The target is an HTH cro/C1-type domain-containing protein: MTEQFSRWDSAEYLKTEEDMANYLDACMEEAGDDPAFIAKALGTIARARGMTQVARDAGLSRESLYRALSGEGNPEFGTILKVVKALGLKLHAST

The starting design is an 84-residue minibinder: GLKELARSFAEGAVREVDPDSPRAREILDQFLAELEAAESPQEVAHLFRVFARILSRRSSAYAEYFRERIEVIDREAEEAERRQ

The predicted pose of the binder on its target:
Amino acid sequence: MTEQFSRWDSAEYLKTEEDMANYLDACMEEAGDDPAFIAKALGTIARARGMTQVARDAGLSRESLYRALSGEGNPEFGTILKVVKALGLKLHAST
Amino acid sequence: GLKELARSFAEGAVREVDPDSPRAREILDQFLAELEAAESPQEVAHLFRVFARILSRRSSAYAEYFRERIEVIDREAEEAERRQ
């Protein structure tokens, strides 16, 4: 019998708002100039929170949320801000 | 290839620095899942740097482990992009 890699989803370590914030911060520091990567990072966080609940809290359909966070579109910045707020995160600028 | 190298370095980091940490295992498992889904060499390099940054905040031993290995991954990703 072959041991399997862990079966829970890829977002297992993203259980707290602190973990989610630290993950997004790391993504912004390393690839903040890559919109597709950042959109996908938000998607990872949203899946950890539950796509249906995030869509509701952001005022988006589930399909619109999926499309916005797929990394293949060019979502409006207002949409991104709604998602960030729905995830319980606050954007902060630093130098 | 590049994904195999990134996987080897990531598994090595947790094995060498944090072998008994459930938390480090969770972080590694997340990285490995995203690495498998990565669609370009640039995405692999970005994911590897994100993973390295997250672990390096846990201890300077991770930062030391990743210092040169990030450069190796970046170089290999650039080569893979060029061959595309």
């Amino acid at each position: 019998m072959t041991e399997q890699f862990s079966r829970w989803d890829s977002a297992e370590y993203l259980k707290t708002e602190e973990d989610m914030a630290n993950y997004l911060d790391a993504c912004m520091e390393e690839a903040g100039d890559d919109p597709a990567f950042i959109a996908k990072a938000l998607g990872t966080i949203a899946r950890a929170r539950g796509m249906t609940q995030v869509a509701r809290d952001a005022g988006l359909s589930r399909e619109s949320l999926y499309r916005a966070l797929s990394g293949e579109g060019n979502p409006e910045f207002g949409t991104i801000l709604k998602v960030v707020k729905a995830l319980g995160l606050k954007l902060h600028a630093s130098t | 290839g590049l994904k195999e190298l990134a996987r080897s370095f990531a598994e090595g980091a947790v094995r060498e620095v944090d072998p008994d940490s459930p938390r480090a295992r969770e972080i590694l498992d997340q990285f490995l899942a995203e690495l498998e889904a990565a669609e370009s060499p640039q995405e692999v390099a970005h994911l590897f740097r994100v993973f390295a940054r997250i672990l390096s905040r846990r201890s300077s031993a991770y930062a030391e482990y990743f210092r040169e290995r990030i450069e190796v991954i970046d170089r290999e990703a650039e080569e893979a992009e060029r061959r595309q």

The site is largely helical. Target Y23, A26, C27 and F37 offer a hydrophobic surface, with acidic D19, E29, E30 and D34 and basic K40 around it, and Y13 lies in a nearby loop. The binder meets this site with its helices 2 and 3. All structures and binding effects described here come from computation, not measurement.

## Mutant 1

Problem: Would V50L, in binder helix 3, disrupt binding to the target?

Solution: Yes, predicted binding is severely disrupted. Binder V50 sits at the heart of the interface, against target Y23, A26, C27, E30 and F37. With leucine, the complex cannot be modelled reliably. Leucine is just as hydrophobic but reaches farther, which suggests there is little room to spare.

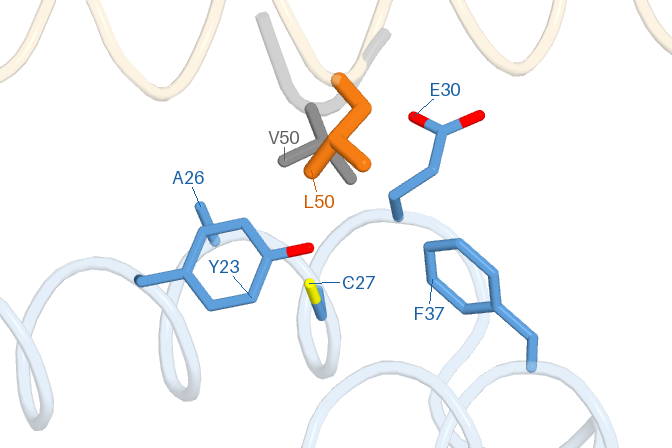
V50L beside target Y23, A26, C27, E30 and F37, with the old side chain gray, the new one orange and target residues blue. Throughout, dashed lines are the polar contacts of just the one model drawn; the text follows the consensus of the predictions, so the two can differ.

## Mutant 2

Problem: What would you expect I54Y, in helix 3, to do to the strength of binding, if anything?

Solution: Probably weaken it greatly. Binder I54 rests on target A26, and the tyrosine mutant has no dependable binding pose. A large ring may not fit where the two helices approach so closely.

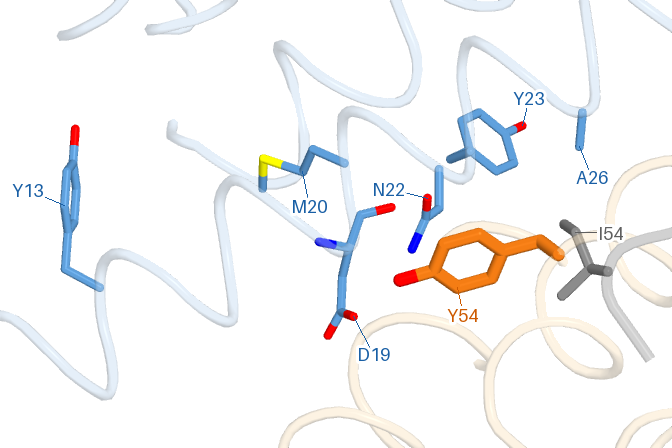
I54Y with target Y13, D19, M20, N22, Y23 and A26.

## Mutant 3

Problem: Does V50K improve binding to the target?

Solution: No, it makes predicted binding far worse. Valine's snug fit around target A26, C27 and F37 gives way to an uncertain pose. Although target E30 is close, lysine would probably have to push a long, charged side chain into a tight, mostly nonpolar space.

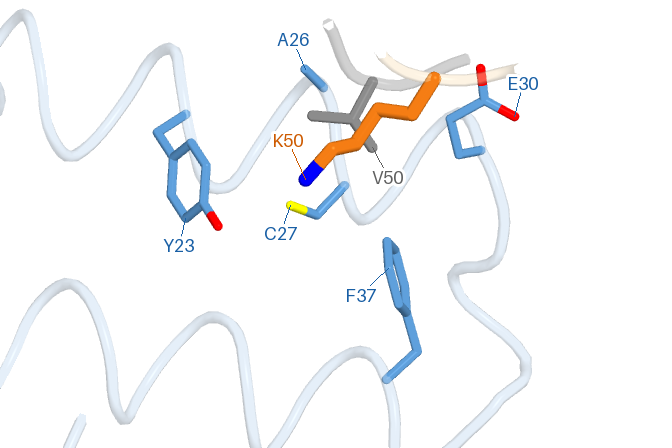
V50K with target Y23, A26, C27, E30 and F37.

## Mutant 4

Problem: Would I27M/A33Y, both in helix 2, disrupt binding?

Solution: No, predicted binding looks undisturbed. Binder M27 leans on target Y13 as isoleucine did. The new Y33 reaches target R47, where alanine had no lasting contact. Binder E34 also forms a salt bridge with that arginine but loses its hydrogen bond to target Y23. The gains and loss may cancel, and the starting design stays.

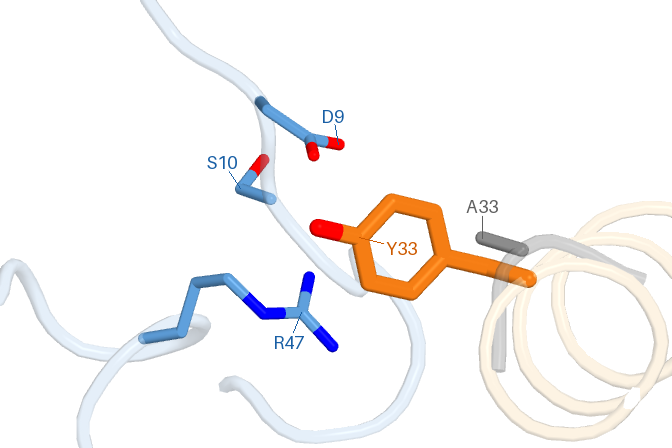
A33Y with target D9, S10 and R47.

## Mutant 5

Problem: What do you expect from A45R, in helix 3?

Solution: Probably stronger binding. Neither alanine nor arginine keeps contact with the target here, and binder Q30 even loses its packing on target Y13, so the contacts do not explain the gain. Added positive charge might suit this acidic site from a distance. A45R is carried forward.

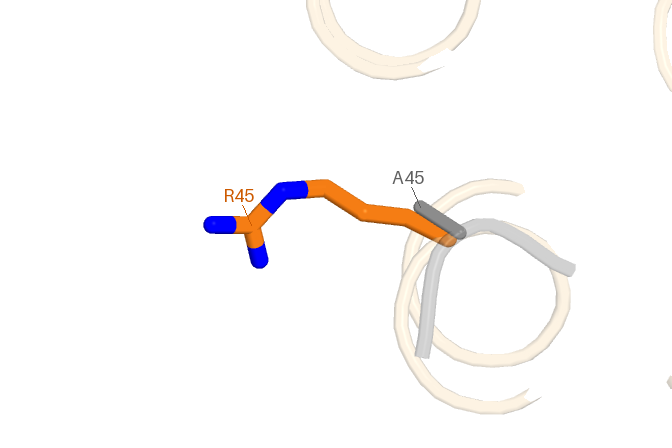
A45R, with no target residue near enough to draw.

## Mutant 6

Problem: Does D29Y/V50M, spanning helices 2 and 3, improve on the best design so far?

Solution: No, computed binding is far worse. Binder D29 touched target W8, which tyrosine does not. M50 keeps target Y23, A26 and C27 but loses E30 and F37, while binder H46 trades its hydrogen bond to target D34 for one to E30. Either mutation could be responsible, though the result fits a preference for a short side chain at binder position 50.

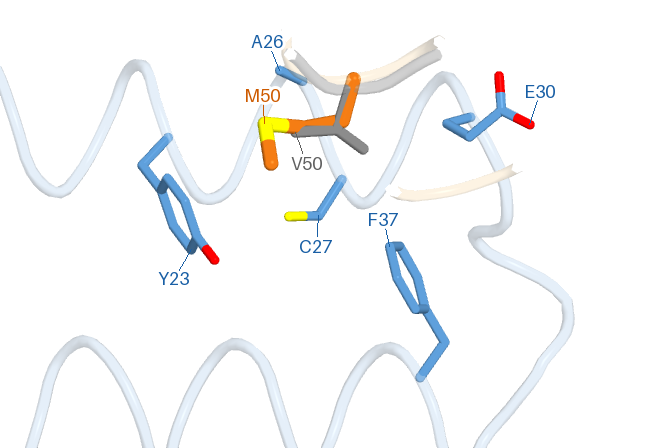
V50M with target Y23, A26, C27, E30 and F37.

## Mutant 7

Problem: Would H46K/A63R, in helices 3 and 4, disrupt binding?

Solution: No, it enhances predicted binding. Binder H46 lay against target A31, D34 and F37 and hydrogen-bonded to D34. Lysine keeps A31 and F37 and forms a salt bridge with D34, so its carbon chain and charged tip both find suitable partners. Binder position 63 has no regular target contact before or after. The salt bridge is a plausible cause, but the two mutations are not separated, and both are kept.

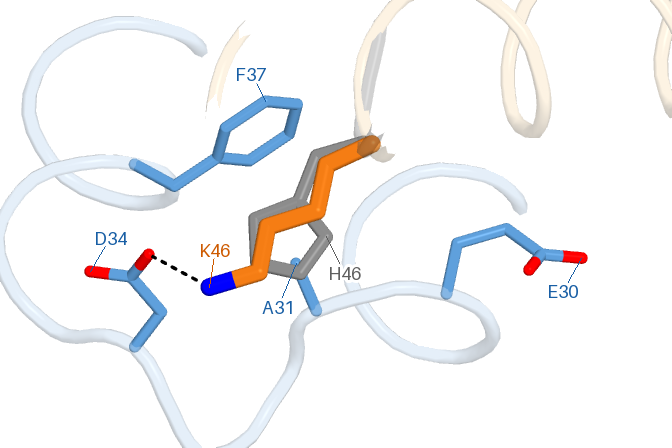
H46K with target E30, A31, D34 and F37.

## Mutant 8

Problem: How would you expect R49Y, in helix 3, to affect binding?

Solution: It probably weakens it a great deal. Binder R49 both lies against target E30 and forms a salt bridge with it. Tyrosine preserves the touch but has no positive charge, suggesting that the charge pairing is what counts.

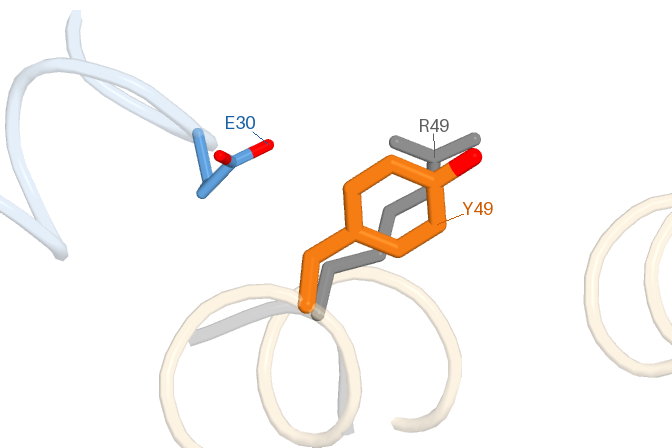
R49Y with target E30.

## Mutant 9

Problem: Does L47F/R49E, both in helix 3, improve binding?

Solution: No, the prediction is far worse. Binder F47 meets target F37 as leucine did. Binder E49, however, replaces the salt bridge to target E30 with two negative charges side by side. Repulsion is the likely problem, although the bulkier phenylalanine may contribute.

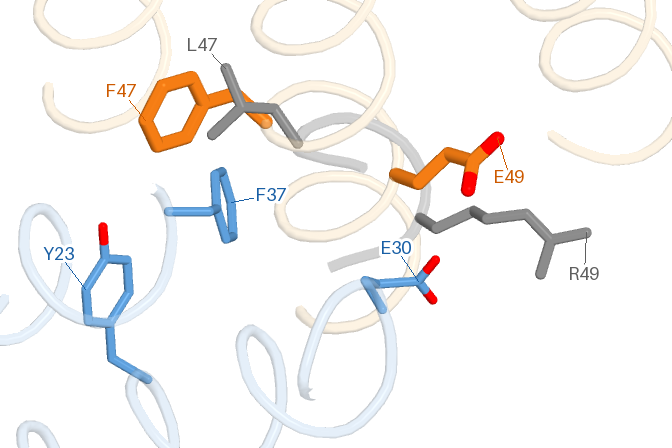
L47F/R49E with target Y23, E30 and F37.

## Mutant 10

Problem: Would R53W/I54Y, at adjacent helix 3 positions, disrupt binding?

Solution: Yes, severely, according to the prediction. In the best design so far, binder R53 covers target A26 and E29 and pairs with E30, while binder I54 touches target Y23 and A26. With two aromatic rings there, no credible pose emerges. I54Y did this alone in an earlier design, so the cost of R53W is unknown.

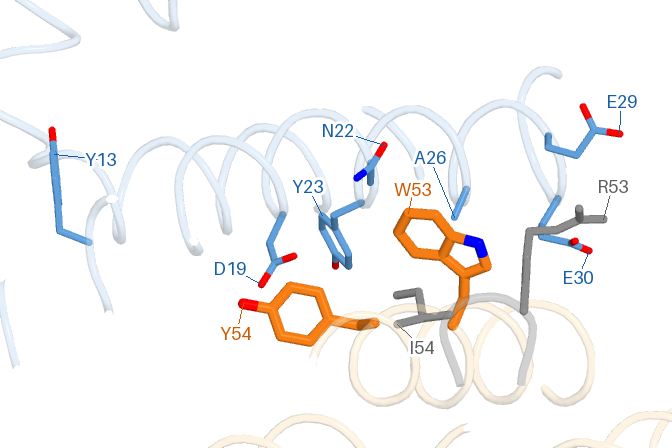
R53W/I54Y with target Y13, D19, N22, Y23, A26, E29 and E30.

## Mutant 11

Problem: What would you expect I27S/R49N to do to binding strength?

Solution: Probably reduce it. Serine at binder position 27 no longer reaches target Y13, and binder E26 and Q30 lose that ring too. Neutral N49 touches target E30 without a salt bridge. A hydrophobic contact and a charge pair disappear together, so their shares of the loss cannot be told apart.

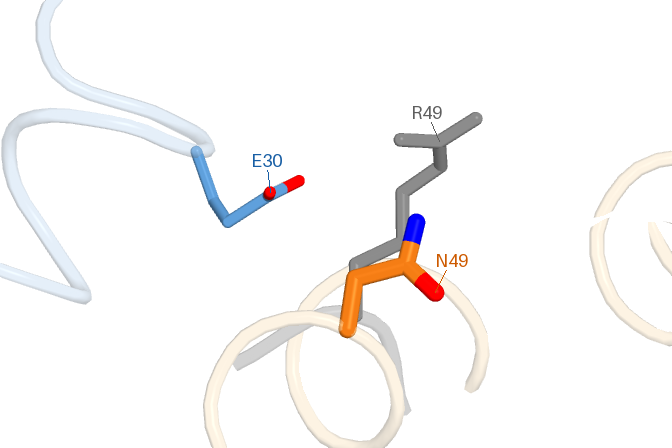
R49N with target E30.

## Mutant 12

Problem: Does I54T improve binding?

Solution: No, modelled binding becomes much worse. Isoleucine packs against target Y23 and A26, whereas threonine only grazes A26. Binder I27 also loses target Y13, and a few new contacts elsewhere do not compensate. Threonine is branched like isoleucine but is probably too small and polar for this patch.

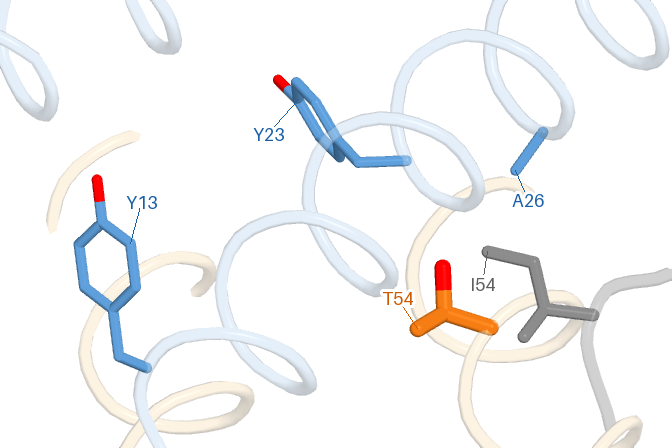
I54T with target Y13, Y23 and A26.

## Mutant 13

Problem: Would A10M/R23K, in helices 1 and 2, disrupt binding?

Solution: No, binding is predicted to strengthen. Binder K23 keeps arginine's salt bridge to target D19, and position 10 stays out of steady contact with the target. The new feature is binder F51 settling against target Y23. A subtle shift in helix packing could be behind this, but neither mutation can be credited alone. Both join the best design so far.

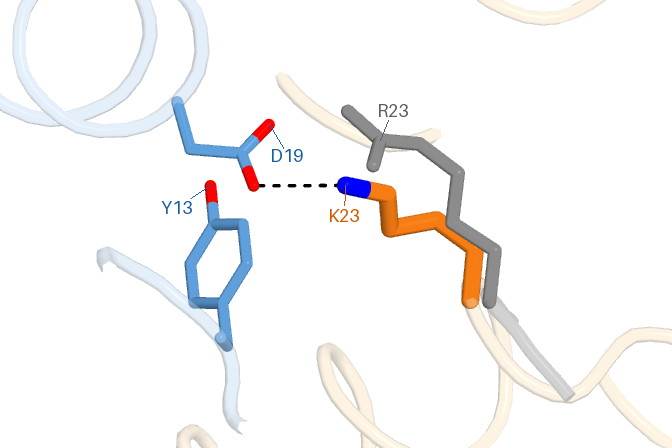
R23K with target Y13 and D19.

## Mutant 14

Problem: With A10M/R23K in place, what do you expect from I54T?

Solution: Probably much weaker binding again. Threonine gives up isoleucine's hold on target Y23 and A26, merely brushing Y13 and A26. Binder E34 gains a hydrogen bond to target T44, while binder E43 leaves target F37. The same result in two backgrounds supports the need for nonpolar packing at binder position 54.

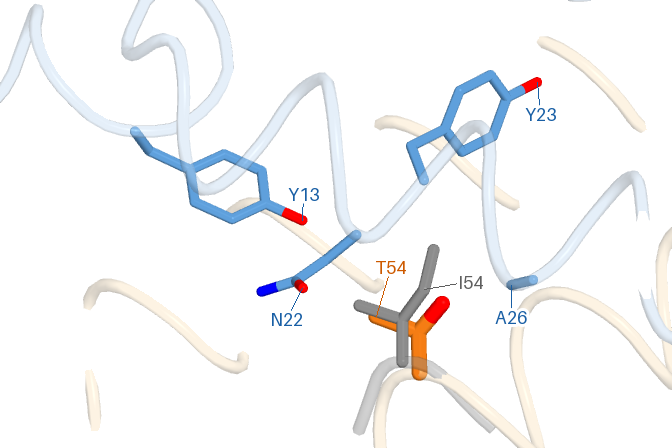
I54T with target Y13, N22, Y23 and A26.

## Mutant 15

Problem: Does K46R/R57S, both in helix 3, improve binding?

Solution: No, it makes predicted binding worse. Binder R46 retains target D34 and F37 but loses A31, and serine removes the faint contact of binder R57 with target N22. Binder E43 and L47 both come away from target F37. That loosening may matter, though this mutant alone cannot say which mutation causes it.

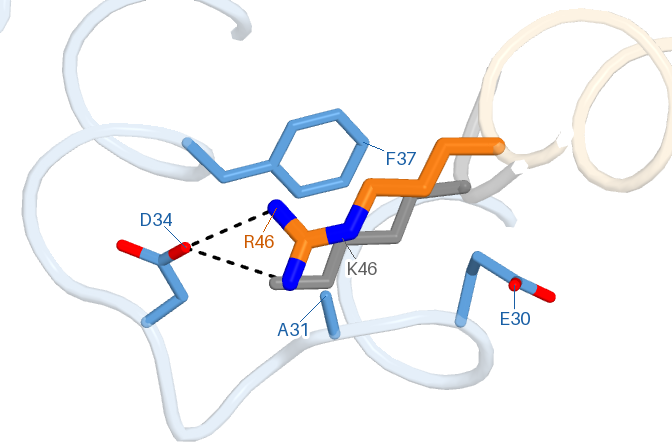
K46R with target E30, A31, D34 and F37.

## Mutant 16

Problem: Would E34Q, in helix 2, disrupt binding?

Solution: No, computed binding is about the same. Binder E34 touches target Y23 and hydrogen-bonds to it. Glutamine loses the packing but keeps the bond, and binder V50 picks up contact with that tyrosine. The negative charge seems dispensable, but with no gain, E34 stays.

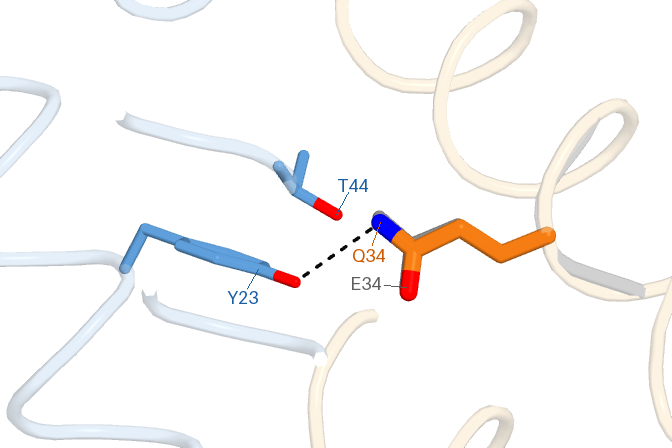
E34Q with target Y23 and T44, the old binder overlaid on the new pose.

## Mutant 17

Problem: What would you expect K46R to do on its own?

Solution: Probably weaken binding. Binder R46 keeps lysine's contacts with target A31, D34 and F37 and adds E30. Yet binder E43 and L47 again lose target F37, E43 loses its salt bridge to target K40, and binder E26 sits near the like-charged target D19. Arginine's broader tip may displace its neighbors, so matching the charge appears insufficient.

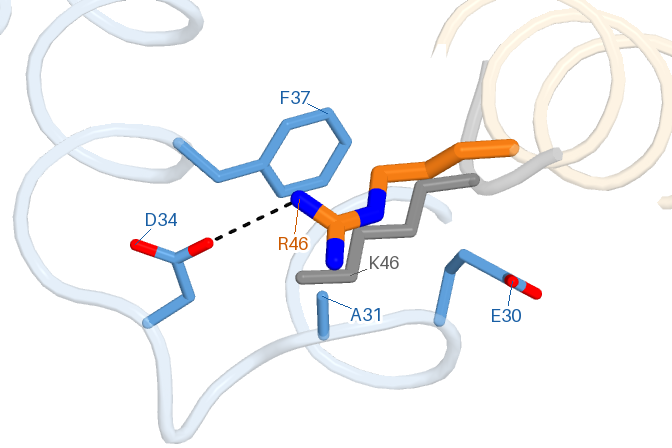
K46R with target E30, A31, D34 and F37.

## What this target wants

The best design overall is mutant 13, which carries A10M/R23K/A45R/H46K/A63R. It has a confidently modelled interface and is predicted to bind far better than the start.

Its sequence is: GLKELARSFMEGAVREVDPDSPKAREILDQFLAELEAAESPQEVRKLFRVFARILSRRSSAYREYFRERIEVIDREAEEAERRQ

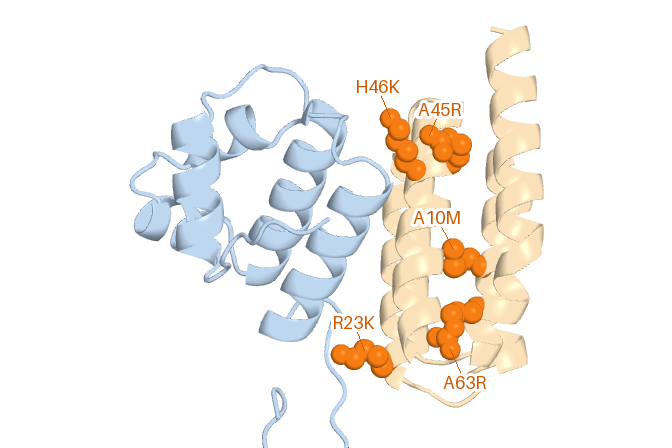
The whole final complex, with the target pale blue, the binder pale orange and side chains that differ from the start as orange spheres.

The predictions favor a closely fitted hydrophobic core on binder helix 3. Position 50 suits a compact valine against target A26, C27 and F37, and position 54 suits isoleucine against target Y23 and A26. Binder L47 and F51 extend this core onto target F37 and Y23.

Around the core, they favor positive side chains facing the target's acids: binder R49 and R53 at E30, K46 at D34, and K23 at D19. Binder E43 supplies the opposite charge for target K40. On helix 2, isoleucine or methionine at position 27 covers target Y13, and either glutamate or glutamine at 34 can hydrogen-bond to target Y23. Positions outside the contact surface also deserve attention, as A45R suggests.

The predictions argue against longer side chains at binder position 50, a bulky ring or small polar residue at 54, loss or reversal of the positive charge at 49, and arginine in place of lysine at 46.